# Editing a nanobody against a bacterial TIR domain protein

The target is a toll/interleukin-1 receptor (TIR) domain-containing protein from Pseudomonadota.

Target sequence: MAILLDTLSTYSTRFSKSANNYNFTLRPKKVFLCHSHRDSQYVEGFIQLLKEENIEVYVDWQDETMPEKPNRETASKIQQKIQEADYFFFLATPNSVKSRWCPWEIGYADGVKKYESIFIIPTQDKYGTYYGNEYLELYQMIDRSSKGNLCFWKPFEEYGKLLVSLKY

Starting nanobody, numbered sequentially along the chain: QVKLEESGGGLVQAGRSLRLSCAASEHLDSFYPMGWFRQAPGKERESVAVIFRVGGRTSYADSVKGRFTISRDNAKKTLYLQMNSLKPEDTAVYYCAAERGPRSREISWGQGTQVTVSS

All structures and binding effects here are computed predictions, not measurements.

## Variant 1

The starting binder has no reliable placement on the target, so its contacts are unknown. What does arginine in place of its CDR1 residue Tyr32 do?

Result: Predicted binding is about the same, and the placement stays uncertain. The start remains the working design.

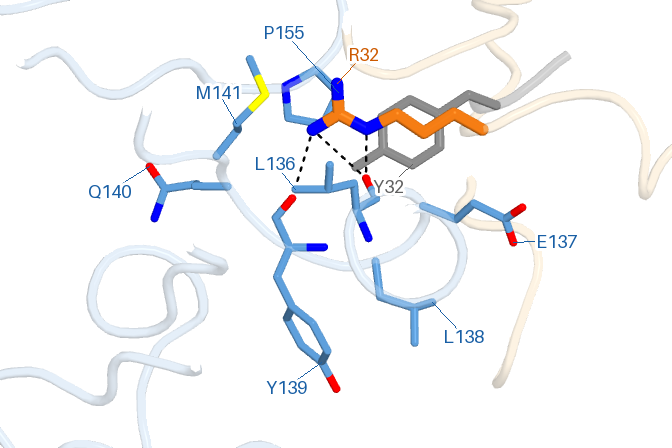
Arginine (orange) in place of Tyr32 (gray), with target Leu136 through Met141 and Pro155 in blue. These views use one predicted model apiece and draw its polar contacts as dashes; the text goes by what most predictions agree on, which may be fewer bonds.

## Variant 2

What if the binder takes threonine in place of Pro33 (CDR1), tyrosine in place of Arg53 (CDR2) and aspartate in place of Arg105 (CDR3)?

Result: The trio is predicted to bind worse and is dropped. No dependable contacts explain why.

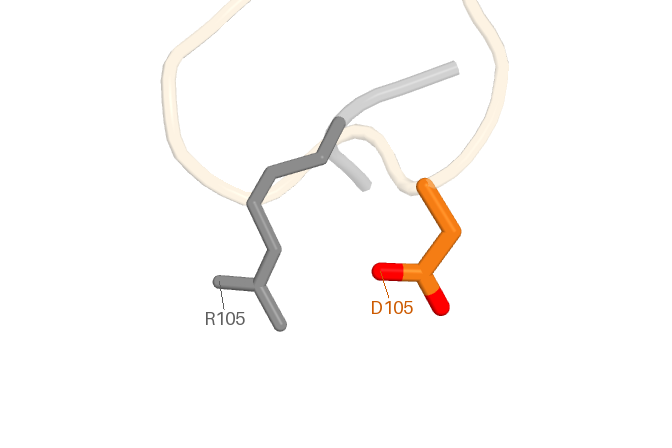
Aspartate in place of Arg105, with the old binder overlaid on the new pose.

## Variant 3

How does the binder fare with only tyrosine in place of Pro33?

Result: It comes out behind in the prediction, still without a settled position. Proline stays.

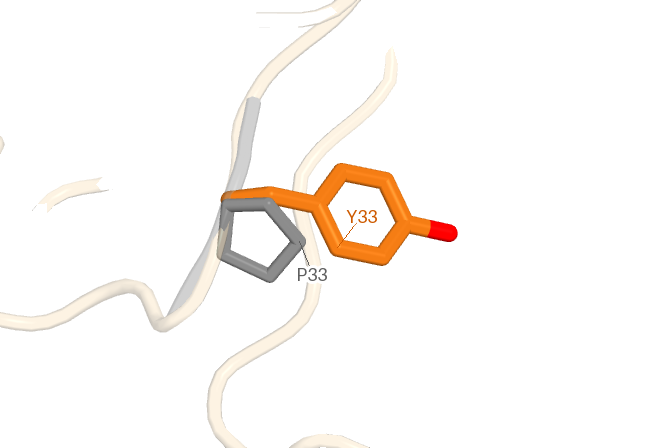
Tyrosine in place of Pro33, with the old binder overlaid on the new pose.

## Variant 4

What about glutamine in place of Gly35 in CDR1, with lysine in place of Pro102 and tyrosine in place of Arg103 in CDR3?

Result: The modelled interaction gets weaker, and all three are discarded. The placement is too uncertain to suggest a cause.

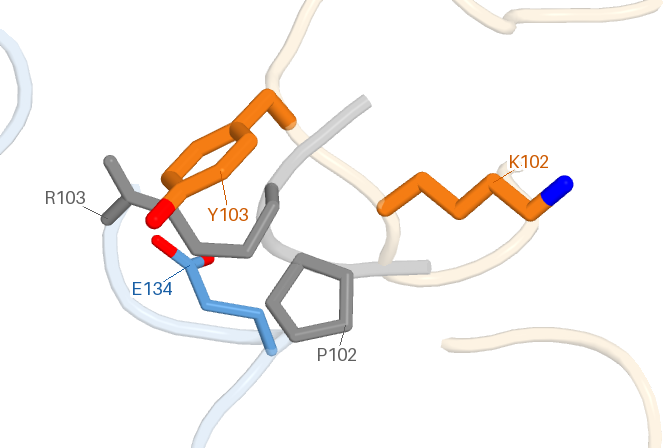
Lysine in place of Pro102 and tyrosine in place of Arg103, overlaid near target Glu134.

## Variant 5

What follows from asparagine in place of Phe52 in CDR2?

Result: This variant is predicted to bind worse, so phenylalanine stays. Again, there are no trustworthy contacts to interpret.

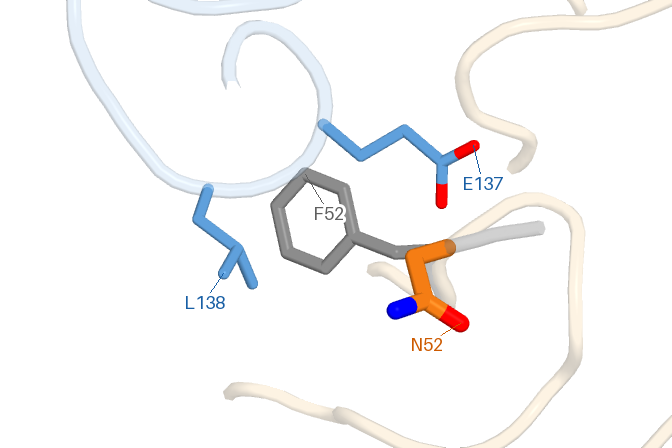
Asparagine in place of Phe52, overlaid near target Glu137 and Leu138.

## Variant 6

What does valine in place of binder Pro33 do?

Result: The modelled interaction gets far stronger, and this becomes the working design. The binder now has a defined position, with Val33 against target Pro155 and Phe156. A compact, branched hydrophobic side chain probably fits this nonpolar loop where tyrosine is too bulky and proline too restrictive.

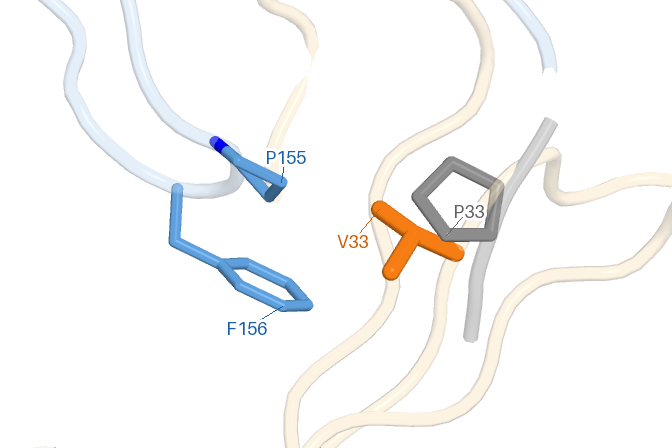
Valine in place of Pro33, with target Pro155 and Phe156.

## Variant 7

Gly101 in CDR3 makes no lasting target contact. Does serine in place of Gly101 matter?

Result: The prediction is essentially unchanged, and glycine stays. Serine finds no steady partner either, although binder Arg57 gains a hydrogen bond to the backbone of target Leu138.

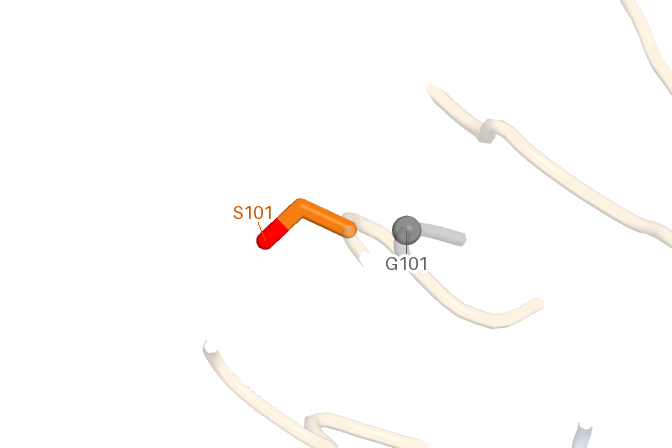
Serine in place of Gly101, with no target residue close enough to draw.

## Variant 8

Glu99 in CDR3 lies against target Phe156 and hydrogen-bonds to its backbone. What happens with valine in place of Glu99?

Result: It is predicted to bind worse and is set aside. Valine still touches Phe156, but its side chain cannot hydrogen-bond, which likely accounts for the cost. Binder Phe52 also loses contact with target Tyr115.

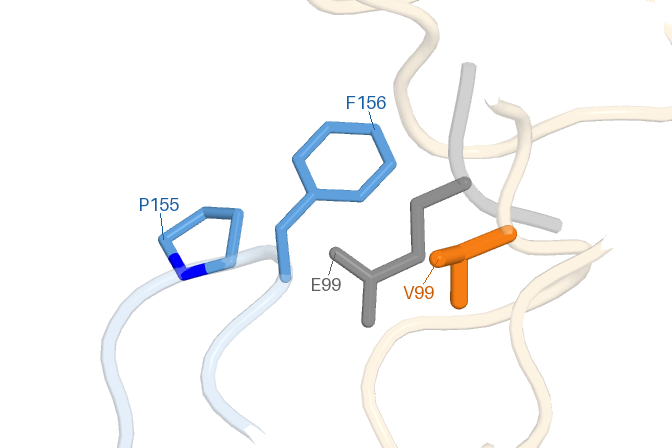
Valine in place of Glu99, with target Pro155 and Phe156.

## Variant 9

Ala97 in CDR3 also touches target Phe156. How does tyrosine in place of Ala97 fare?

Result: It comes out far behind in the prediction, and the binder loses its defined position. Alanine stays; it probably leaves room for Phe156 that a large ring would fill.

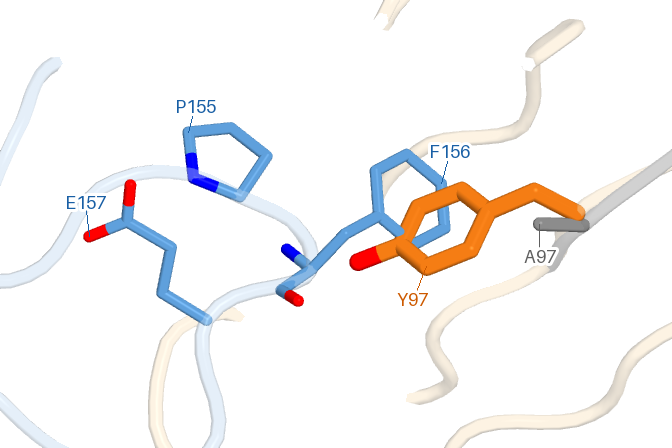
Tyrosine in place of Ala97, laid onto the earlier pose beside target Pro155, Phe156 and Glu157.

## Variant 10

Val54 in CDR2 rests on target Glu137 and Leu138. What does tyrosine in place of Val54 do?

Result: The modelled interaction gets much weaker, with no reliable placement left. The ring may be too large for this spot, and valine is retained.

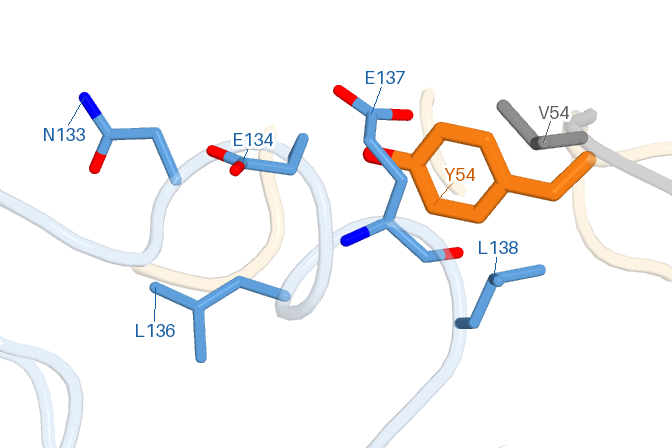
Tyrosine in place of Val54, laid onto the earlier pose beside target Asn133, Glu134 and Leu136 through Leu138.

## Variant 11

Binder Val33 touches target Pro155 and Phe156, Val54 meets target Glu137 and Leu138, and Arg103 meets target Tyr130, Leu136 and Met141. What comes of alanine in place of Val33, leucine in place of Val54 and tyrosine in place of Arg103?

Result: The combination is predicted to bind worse and is dropped. Tyr103 spreads over more of the target and hydrogen-bonds to its Asn133, Leu54 makes a backbone hydrogen bond to target Glu137, and binder Arg105 gains a salt bridge with target Asp143. However, Ala33 loses target Pro155 and Leu54 loses target Leu138. Those hydrophobic losses may outweigh the gains, though no single edit can be blamed.

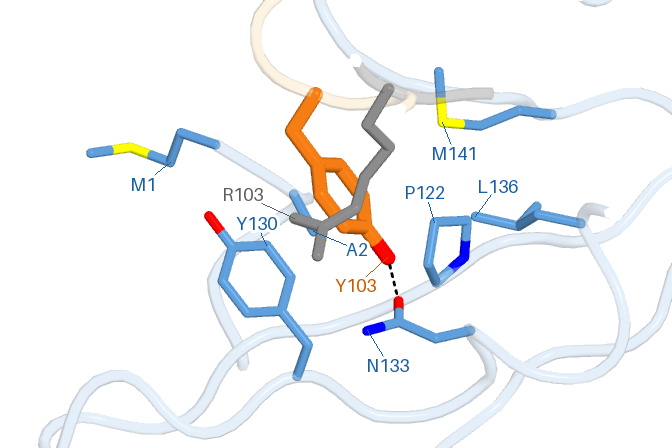
Tyrosine in place of Arg103, with target Met1, Ala2, Pro122, Tyr130, Asn133, Leu136 and Met141.

## Variant 12

Binder Tyr32 touches target Glu137, Glu99 hydrogen-bonds to target Phe156, and Glu106 in CDR3 has no steady partner. What about arginine in place of Tyr32, glutamine in place of Glu99 and tyrosine in place of Glu106?

Result: This comes out far ahead in the prediction and becomes the working design. Arg32 hydrogen-bonds to the target backbone at Glu137 and Tyr139 and reaches Pro155, which binder Val33 no longer touches. Gln99 keeps the Phe156 backbone bond, while Tyr106 only grazes target Glu158.

The new hydrogen bonds may help, as may removing negative charges near an acidic surface, but the credit cannot be divided. Arg32 alone made little difference earlier, perhaps because that binder lacked a settled position.

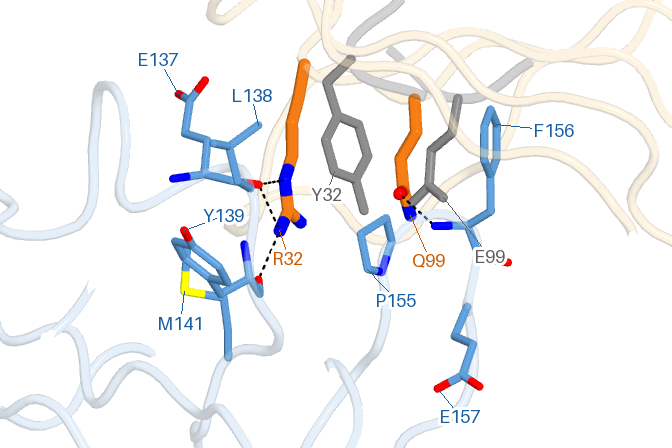
Arginine in place of Tyr32 and glutamine in place of Glu99, with target Glu137 through Tyr139, Met141 and Pro155 through Glu157.

## Variant 13

Met34 in CDR1 just brushes target Phe156. What does isoleucine in place of Met34 change?

Result: Predicted binding holds about level, and methionine stays. Isoleucine makes similarly slight contact, suggesting a peripheral position.

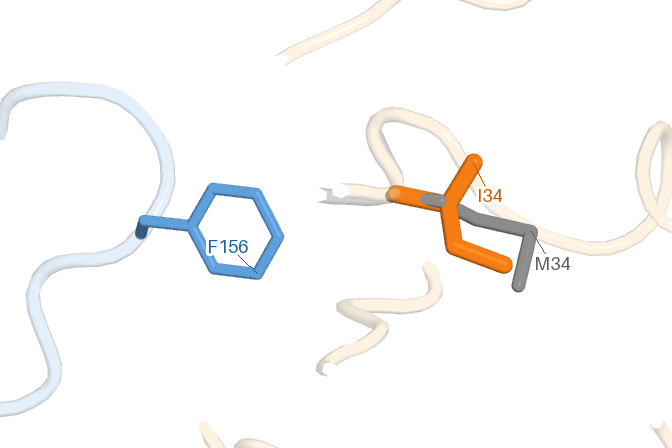
Isoleucine in place of Met34, with target Phe156.

## Variant 14

Binder Gln99 sits against target Phe156 and bonds to its backbone. How does tyrosine in place of Gln99 fare?

Result: It is predicted to bind far worse, so glutamine stays. Tyrosine still touches Phe156 but hydrogen-bonds to the backbone of target Glu157 instead. Binder Arg32, Val54 and Pro102 lose target Pro155, Leu138 and Tyr130, respectively. As with valine here, losing the Phe156 bond probably matters, and the ring may also shift the binder.

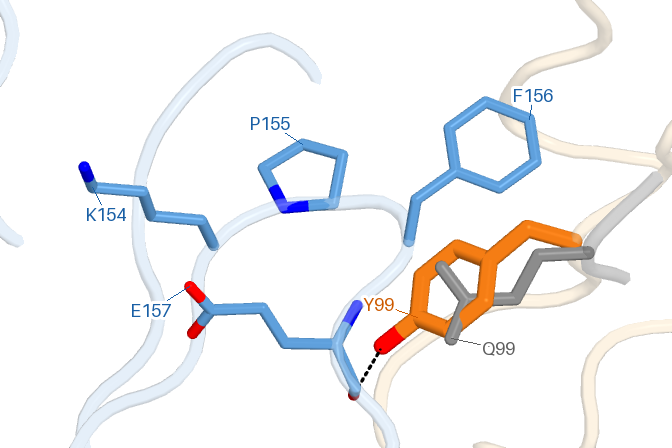
Tyrosine in place of Gln99, with target Lys154 through Glu157.

## Variant 15

Binder Arg32 bonds to the target backbone, Val54 touches target Glu134, Glu137 and Leu138, and Tyr106 skims target Glu158. What follows from tyrosine in place of Arg32, isoleucine in place of Val54 and glutamate in place of Tyr106?

Result: The modelled interaction gets far weaker, and none is kept. Tyr32 lacks arginine's backbone bonds and Pro155 contact, Ile54 loses Glu134, and Glu106 has no steady partner. Binder Phe52 and Arg57 also leave target Leu138. This fits an important role for Arg32 without isolating it.

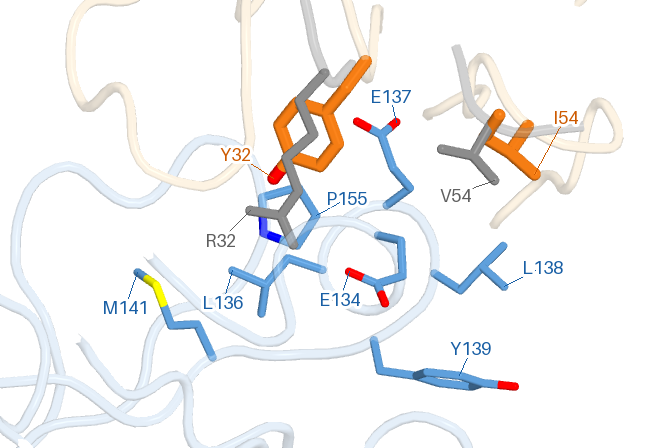
Tyrosine in place of Arg32 and isoleucine in place of Val54, with target Glu134, Leu136 through Tyr139, Met141 and Pro155.

## Variant 16

Arg57 in CDR2 forms a salt bridge with target Asp110 and touches target Leu138. What does valine in place of Arg57 do?

Result: It is predicted to bind better and is carried forward. Valine keeps the Leu138 contact without the salt bridge. Binder Gln99 adds a hydrogen bond to the backbone of target Glu157, while binder Val54 and Arg105 lose target Leu138 and Glu158, respectively. The salt bridge may have contributed little after the cost of desolvating and ordering arginine.

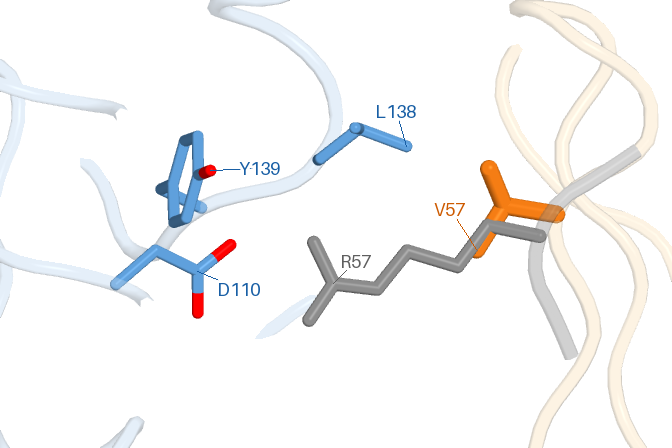
Valine in place of Arg57, with target Asp110, Leu138 and Tyr139.

## What the target wants

The best design carries Arg32, Val33, Val57, Gln99 and Tyr106, and is predicted to bind far better than the start.

Final sequence: QVKLEESGGGLVQAGRSLRLSCAASEHLDSFRVMGWFRQAPGKERESVAVIFRVGGVTSYADSVKGRFTISRDNAKKTLYLQMNSLKPEDTAVYYCAAQRGPRSRYISWGQGTQVTVSS

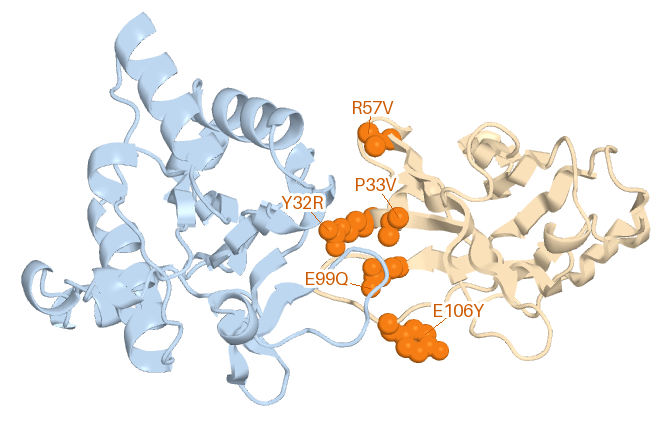
The final complex, with the target pale blue, the binder pale orange and side chains that differ from the start as orange spheres.

The predictions favor a hydrophobic enclosure for target Phe156, formed by binder Val33, Phe37, Val50, Ala97 and Ile107, with a compact side chain at 33 and a small one at 97. They also favor side chains that can hydrogen-bond to the target backbone: Gln99 to Phe156 and Glu157, and Arg32 to Glu137 and Tyr139, although these two arrived together with Tyr106.

Along target Glu134 to Leu138, the favored design offers nonpolar Phe52, Val54 and Val57. Its Arg53 and Arg105 form salt bridges with target Glu137 and Asp143, while Pro102 and Arg103 rest on target Met141 and Tyr130.

The predictions disfavor tyrosine at binder positions 33, 54, 97 and 99, valine at 99 and asparagine at 52. A close fit with backbone hydrogen bonds appears to matter more than added bulk or a wider spread of contacts.